# Reshaping a nanobody against a ComFB family protein

Target, a late competence development ComFB family protein from Aneurinibacillus: MSVINAMENVVKHYFSEFEERQYLKCNCEHCKNDILAIALNQLPSKYVSTAIGEVYMKTLMMDKQVESDVLKEITNAAMIVEKNPHHN

Starting nanobody: QVQLVESGGGLVQAGGSLRLSCGASGTIDIIFIMGWYRQASGKQRELVASIGIYGNSKYADSVKGRFTISRDNAKNTVYLQMNSLKPEDTAVYYCKAYLFSRGEVLDYWGQGTQVTVSS

Here is the predicted structure of the unmutated complex.
């Protein structure tokens, strides 16, 4: 039996859309990981079994309020990392 | 629906300045990112500058130090202050917004405004 946090996959999906929009000041892996970590810590965890995980992730991605909340936290996280980058 | 309207383009001599504005109107819940893209004749559209809802910004290398993007969230308006303009800055400048409206997150584009820099 395996348990995953479906929110991680949802956040990574919307983070890739921010990258495509050429929003991020720094694209190094450290800064991207910091953004993901900050955003995930501000969002509720959605632990599910891997047996239902794919269906549950699709349900979350269809929820427009979830999408909006995730995008808000990504934009906040990007601002925080821009001011204090850890790639040094 | 949602409309983006650019203004402030025109003809200017090299070394001069222009300020572009783009206002978003319609039913808008939140705008995550606003930005400016440009397309010179025969070239691909490229990012010039973008700004998030919290004021953090990114610039293309070719405009850093010369252009400044800013945003007025109360007016749903983004500005691009363009200083020290060069003939290479000649292009159609498009406003873009990534926003949430009526249960949808979508990109919206303006119609574009021409900027021409003469030598």
């Amino acid at each position: 039996m395996s348990v995953i946090n479906a929110m991680e996959n949802v956040v990574k999906h919307y983070f890739s859309e921010f990258e495509e929009r050429q929003y991020l000041k720094c694209n190094c892996e450290h800064c991207k990981n910091d953004i993901l970590a900050i955003a995930l810590n501000q969002l509720p965890s959605k632990y599910v079994s891997t047996a239902i995980g794919e269906v549950y992730m699709k349900t979350l991605m269809m929820d427009k309020q979830v999408e909006s909340d995730v995008l808000k936290e990504i934009t906040n996280a990007a601002m925080i990392v821009e001011k204090n980058p850890h790639h040094n | 629906q949602v409309q983006l309207v650019e203004s402030g383009g025109g003809l200017v001599q090299a070394g001069g300045s222009l300020r572009l504005s783009c206002g978003a109107s319609g039913t808008i819940d939140i705008i995550f990112i606003m930005g400016w893209y440009r397309q010179a004749s025969g070239k691909q559209r490229e990012l010039v500058a973008s700004i998030g809802i919290y004021g953090n910004s990114k610039y293309a290398d070719s405009v850093k130090g010369r252009f400044t993007i800013s945003r007025d969230n109360a007016k749903n308006t983004v500005y691009l202050q363009m200083n020290s303009l060069k003939p290479e800055d000649t292009a159609v400048y498009y406003c873009k917004a990534y926003l949430f409206s009526r249960g949808e997150v979508l990109d919206y584009w303006g119609q574009g405004t021409q900027v021409t820099v003469s030598s």

The site is largely helical. Target Phe18, Arg21 and the loop residue Tyr23 form one part, and the stretch from Lys64 to Met79 forms another. The nanobody starts with CDR1 against Phe18, Tyr23, Leu71 and Lys72, CDR2 against Tyr23, Thr75, Asn76 and Met79, and CDR3 making salt bridges to Arg21 and Lys64.

All structures and binding effects here are computed, not measured. Each variant is compared with the parent sequence, meaning the best design so far. Residues are numbered sequentially along each chain rather than by an antibody scheme.

## 1. Ser57Thr

Ser57Thr is predicted to destabilize the complex. Binder Ser57, in CDR2, only grazes target Lys25 and Glu82. Threonine keeps the hydroxyl and adds a methyl group, yet the variant has no reliable pose. Such marginal contacts do not explain the loss.

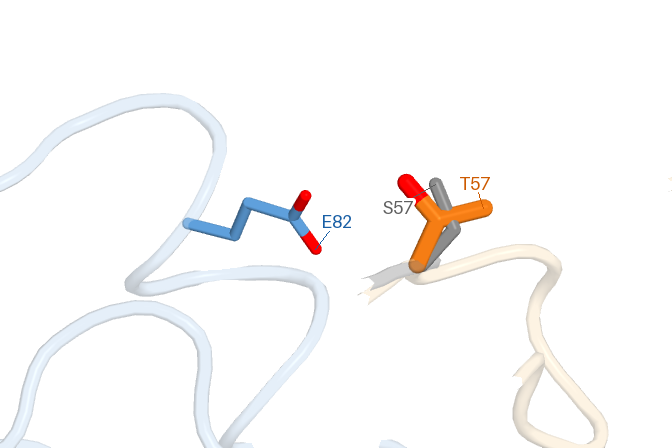
Ser57Thr overlaid on the parent's pose near target Glu82, with the old side chain gray, the new one orange and target residues blue. In every panel, a dashed line is a polar contact in that particular model; a bond that most other predictions lack is treated as absent in the text.

## 2. Ile33Pro

According to the structural model, Ile33Pro sharply decreases binding. Binder Ile33, in CDR1, rests against the rings of target Phe18 and Tyr23, and with proline the binder cannot be placed convincingly. Proline has less reach and restricts the backbone, either of which could spoil this hydrophobic fit.

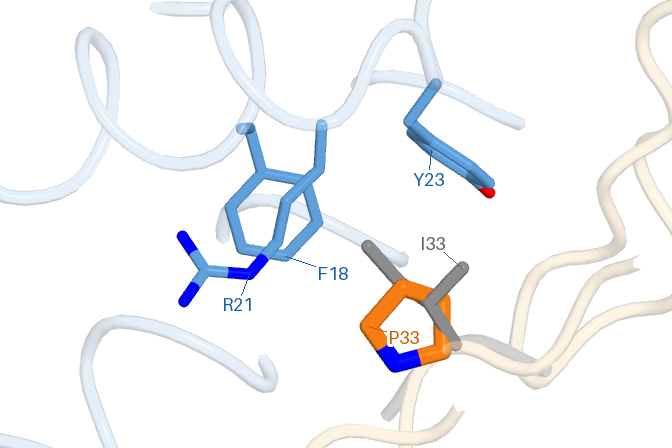
Ile33Pro overlaid on the parent's pose, with target Phe18, Arg21 and Tyr23.

## 3. Gly52Ala/Asn56His/Asp107Leu

Gly52Ala/Asn56His/Asp107Leu shows a large loss in predicted affinity. In the parent, CDR2's Gly52 skims target Tyr23, Asn56 hydrogen-bonds to Tyr23 and touches Met79, and CDR3's Asp107 pairs with target Arg21. No dependable pose emerges. Leucine cannot form that salt bridge and histidine may not reproduce the hydrogen bond, but their effects cannot be separated.

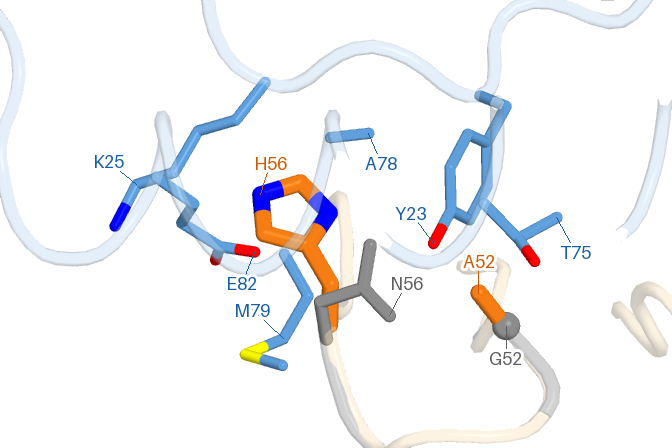
Asn56His and Gly52Ala overlaid on the parent's pose, with target residues including Tyr23, Thr75 and Met79.

## 4. Tyr54Gln

Carrying Tyr54Gln, the binder is expected to interact more weakly than the parent does. Its CDR2 tyrosine lies against target Thr75, Asn76 and Met79, while the glutamine variant's placement is uncertain. A flexible amide is probably a poor substitute for a broad ring on this helical surface.

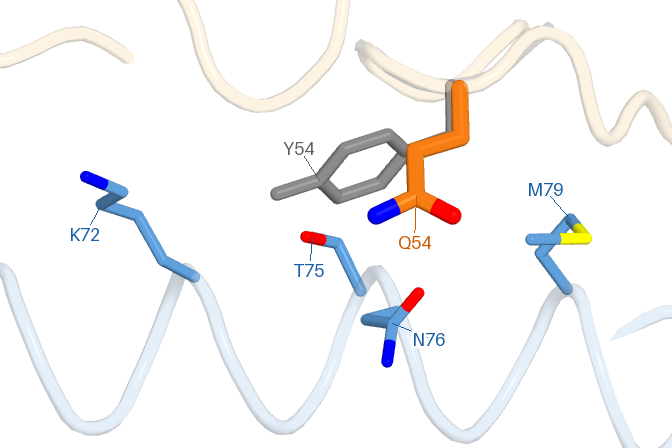
Tyr54Gln overlaid on the parent's pose, with target Lys72, Thr75, Asn76 and Met79.

## 5. Tyr98Leu

After Tyr98Leu, the binder is predicted to fall far below the parent in affinity. Tyr98, in CDR3, contacts target Arg21 and Leu71, and the variant finds no clear pose. Leucine is hydrophobic but shorter, and presumably misses the flat aromatic face that suits an arginine neighbor.

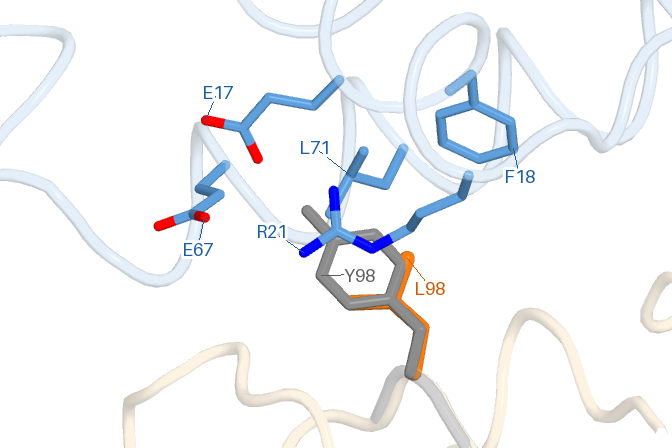
Tyr98Leu overlaid on the parent's pose, with target residues including Phe18, Arg21 and Leu71.

## 6. Lys96Leu/Phe100Arg/Ser101Asp

With Lys96Leu/Phe100Arg/Ser101Asp in CDR3, the modelled binder holds the target more tightly. Binder Lys96 sat near the like-charged target Arg21, whereas leucine settles against Tyr23. Phe100 leaned on target Lys64 and Ser68, whereas arginine forms a salt bridge with Glu67 and a hydrogen bond to Ser68. Position 101 has no stable contact either way.

The pose also shifts. Binder Ile33 reaches target Thr75 and Met79, and Ile53 reaches Lys72. Binder Tyr54 leaves Thr75 and Met79, and Asn56 loses its bond to Tyr23. The new charge pair is a plausible contributor, though no replacement is isolated. This variant becomes the parent sequence.

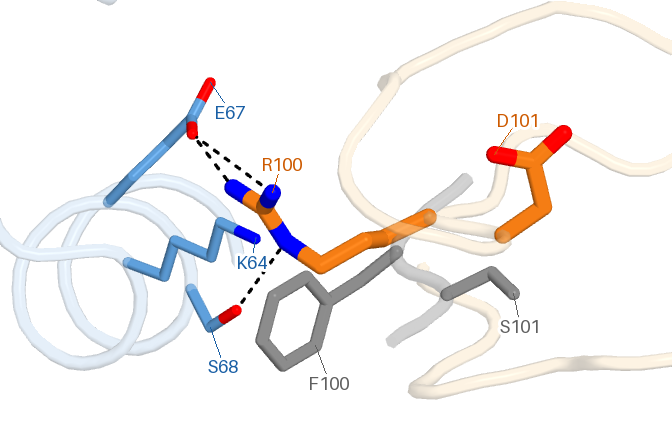
Phe100Arg and Ser101Asp, with target Lys64, Glu67 and Ser68.

## 7. Ile53Leu/Tyr54Lys/Tyr98Leu

Ile53Leu/Tyr54Lys/Tyr98Leu strongly destabilizes the computed complex. In the new parent, binder Ile53 touches target Lys72, Tyr54 contacts Asn76 and hydrogen-bonds to Glu73, and Tyr98 nestles among Phe18, Arg21, Tyr23 and Thr75. The variant has no trustworthy pose. Losing both rings is a likely cause, consistent with variants 4 and 5.

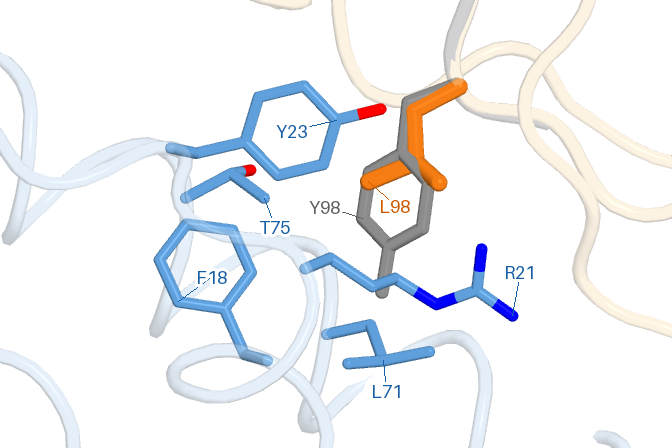
Tyr98Leu overlaid on the parent's pose, with target Phe18, Arg21, Tyr23, Leu71 and Thr75.

## 8. Tyr54Phe/Arg100Gly/Asp107Asn

The model has Tyr54Phe/Arg100Gly/Asp107Asn greatly reducing binding. Phenylalanine lacks the hydroxyl for bonding to target Glu73, glycine cannot reach Glu67, and asparagine removes the charge that pairs with Arg21. The binder's position is left unresolved. Two salt bridges are forfeited together, so this says little about Phe54 alone.

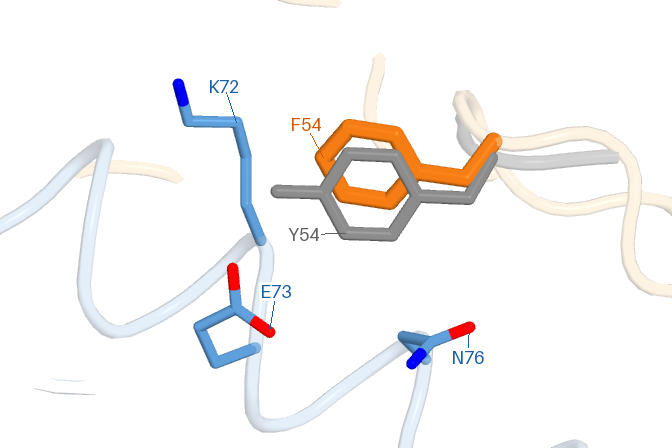
Tyr54Phe overlaid on the parent's pose, with target Lys72, Glu73 and Asn76.

## 9. Gly52Asn

Gly52Asn brings a gain in predicted affinity. Binder Gly52 merely brushes target Met79, while asparagine lies against it and hydrogen-bonds to Asn76. The small amide appears to fill unused space and find a polar partner there.

The backbone of binder Ser57 also gains a bond to target Lys83, although Ile33 loses contact with Phe18 and Met79, and Arg100 packs less against Glu67. This single replacement is carried forward.

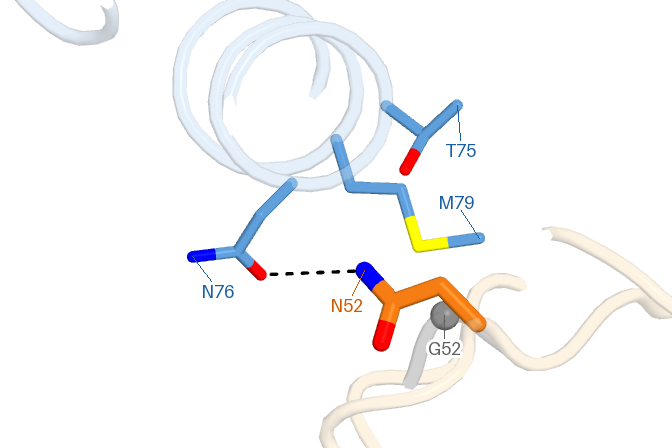
Gly52Asn, with target Thr75, Asn76 and Met79.

## 10. Ser57Thr/Arg102Glu

Carrying Ser57Thr/Arg102Glu, the binder forms a stronger predicted interaction than the parent. Thr57 keeps serine's backbone bond to target Lys83. In CDR3, Arg102 had no lasting contact, but Glu102 bonds through its backbone to target Lys64. Binder Asn56 also gains contact with Met79 and a hydrogen bond to Lys83.

An acid may be more comfortable than arginine near Lys64. Since Ser57Thr fared worse in variant 1, either the shifted pose accommodates it or Glu102 outweighs it. Both replacements join the parent sequence.

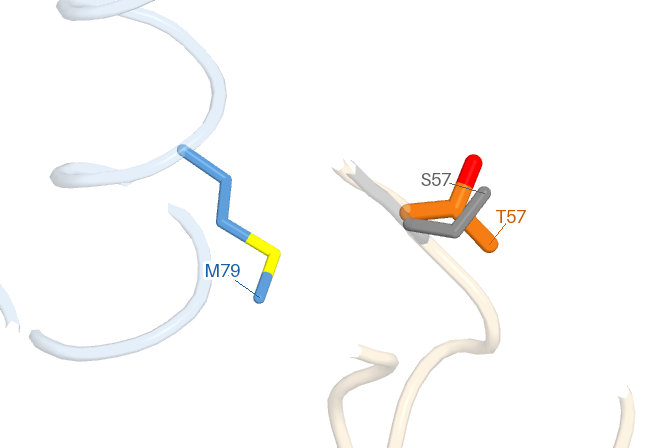
Ser57Thr, with target Met79.

## 11. Ile51Val/Leu96Trp/Leu106Thr

After Ile51Val/Leu96Trp/Leu106Thr, expected affinity drops far below the parent's. Binder positions 51 and 106 remain at the fringes of target Met79 and Arg21, respectively, and Trp96 touches Tyr23 as leucine did. However, the pose shifts: binder Tyr98 loses contact with Tyr23, Asp107 loses its hydrogen bond to it, and Lys58 leaves Met79. The bulky indole may be displacing its neighbors from Tyr23.

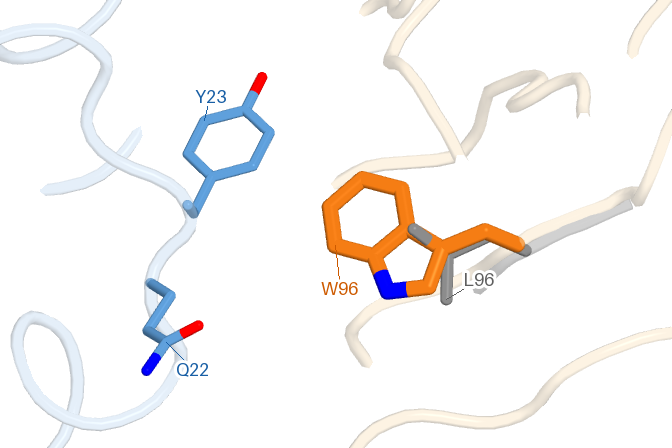
Leu96Trp, with target Gln22 and Tyr23.

## 12. Asn52Asp/Leu96Lys

With Asn52Asp/Leu96Lys, the modelled binder holds the target much more loosely. Asp52 still touches target Met79 but loses the bond to Asn76, perhaps because a carboxylate cannot donate a hydrogen bond as an amide can. Lys96 gives up leucine's packing and only skirts target Arg21 and Tyr23. Bonds from binder Asn56 to Lys83 and Glu102 to Lys64 also disappear. This variant alone cannot apportion the loss.

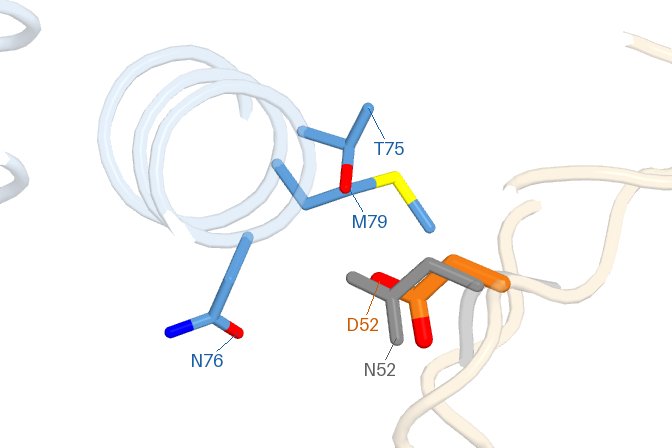
Asn52Asp, with target Thr75, Asn76 and Met79.

## 13. Phe32Trp/Ile33His/Asn56Ser

Phe32Trp/Ile33His/Asn56Ser is predicted to destabilize the complex severely, leaving no credible pose. In the parent, CDR1's Phe32 fits against target Ser68, Leu71 and Lys72, Ile33 against Tyr23 and Thr75, and Asn56 bonds to Asn76 and Lys83. Tryptophan may be too large, histidine too polar, or serine too short.

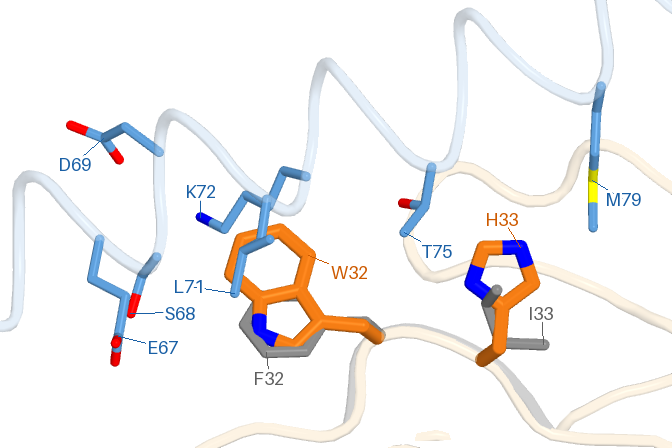
Phe32Trp and Ile33His overlaid on the parent's pose, with target residues including Ser68, Leu71, Lys72 and Thr75.

## 14. Ile33Phe/Thr57Val

In the structural model, Ile33Phe/Thr57Val decreases binding substantially. Phe33 retains contact with target Tyr23 and Thr75, and Val57 keeps the backbone bond to Lys83. Binder Asn56, though, loses both Met79 and Lys83. A larger ring or a missing hydroxyl might nudge CDR2, but the contacts only partly explain so large a drop.

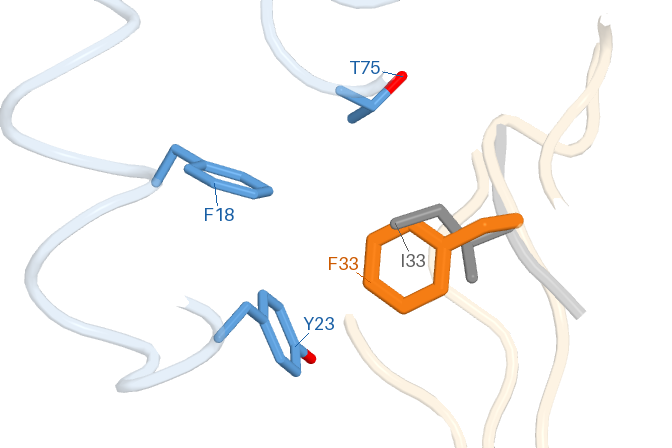
Ile33Phe, with target Phe18, Tyr23 and Thr75.

## 15. Phe32Tyr/Ile33Tyr/Tyr54Lys

Phe32Tyr/Ile33Tyr/Tyr54Lys gives a steep loss in computed affinity and no settled pose. The new tyrosines add bulk and hydroxyls where the parent packs against target Leu71 and Tyr23. Lys54 could in principle pair with target Glu73, but it sacrifices a ring spanning Lys72, Glu73 and Asn76 and brings positive charge near Lys72. Any of these could contribute.

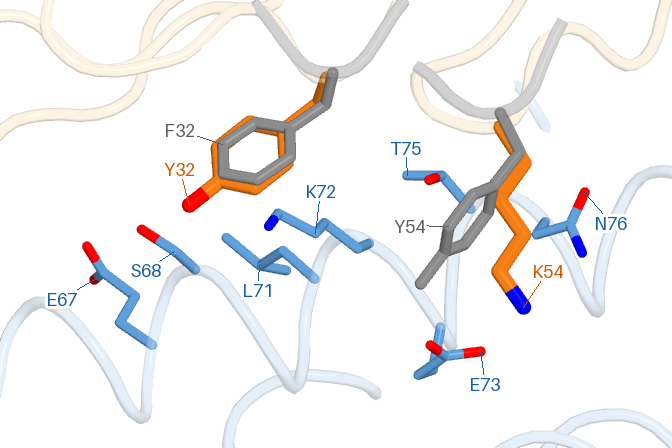
Phe32Tyr and Tyr54Lys overlaid on the parent's pose, with target residues including Leu71, Lys72, Glu73 and Asn76.

## 16. Leu96Lys/Asp101Ala/Leu106Gly

Carrying Leu96Lys/Asp101Ala/Leu106Gly, the binder is predicted to interact more strongly than the parent. Lys96 again trades packing on target Tyr23 for glancing contact with it and Arg21. Position 101 still has no regular partner, and 106 stays marginal to Arg21.

Nearby, binder Arg100 gains contact with target Lys64, the backbone bond to Lys64 passes from Glu102 to Gly103, and Val105 loses a backbone bond to Arg21. Glycine may let CDR3 relax, though the direct contacts do not explain the gain. Lys96 is tolerated here, which makes Asp52 the likelier problem in variant 12. All three replacements are kept.

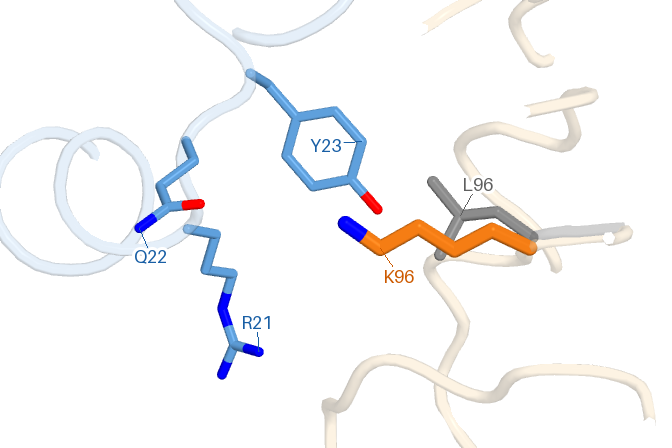
Leu96Lys, with target Arg21, Gln22 and Tyr23.

## What this target wants

The best design is variant 16, predicted to bind far better than the start, with a confidently modelled interface: QVQLVESGGGLVQAGGSLRLSCGASGTIDIIFIMGWYRQASGKQRELVASINIYGNTKYADSVKGRFTISRDNAKNTVYLQMNSLKPEDTAVYYCKAYLRAEGEVGDYWGQGTQVTVSS

It differs from the start by Gly52Asn/Ser57Thr/Phe100Arg/Ser101Ala/Arg102Glu/Leu106Gly.

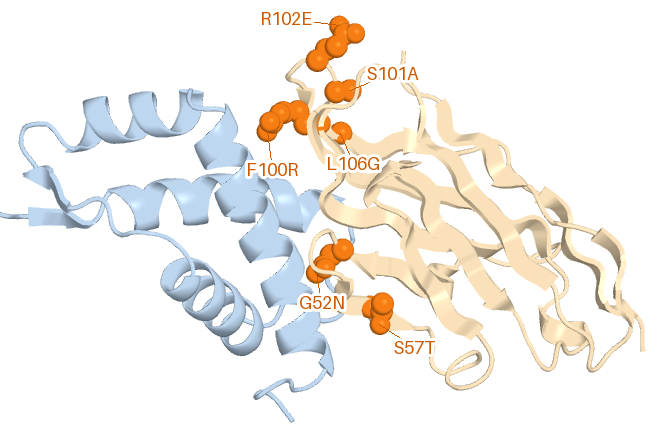
The final complex, with the target pale blue, the binder pale orange and side chains that differ from the start as orange spheres.

The predictions favor a fitted hydrophobic center: binder Phe32 against target Leu71 and Lys72, Ile33 against Phe18, Tyr23 and Thr75, and aromatic Tyr98 among those three and Arg21. In CDR2, they favor Tyr54 beside target Glu73 and small amides at 52 and 56 to bond with Asn76 and cover Met79. Asn52 is the only gain isolated to one replacement.

Around this center, the favored design matches charges, pairing binder Asp107 with target Arg21, Arg100 with Glu67, and Lys58 with Glu82. Positions 57 and 96 appear to depend on context.

The predictions argue most directly against proline at 33 and against giving up the rings at 54 and 98. On the weaker evidence of combined replacements, they also discourage larger or more polar residues at 32 and 33, aspartate at 52, tryptophan at 96, and removing the charges at 100 and 107.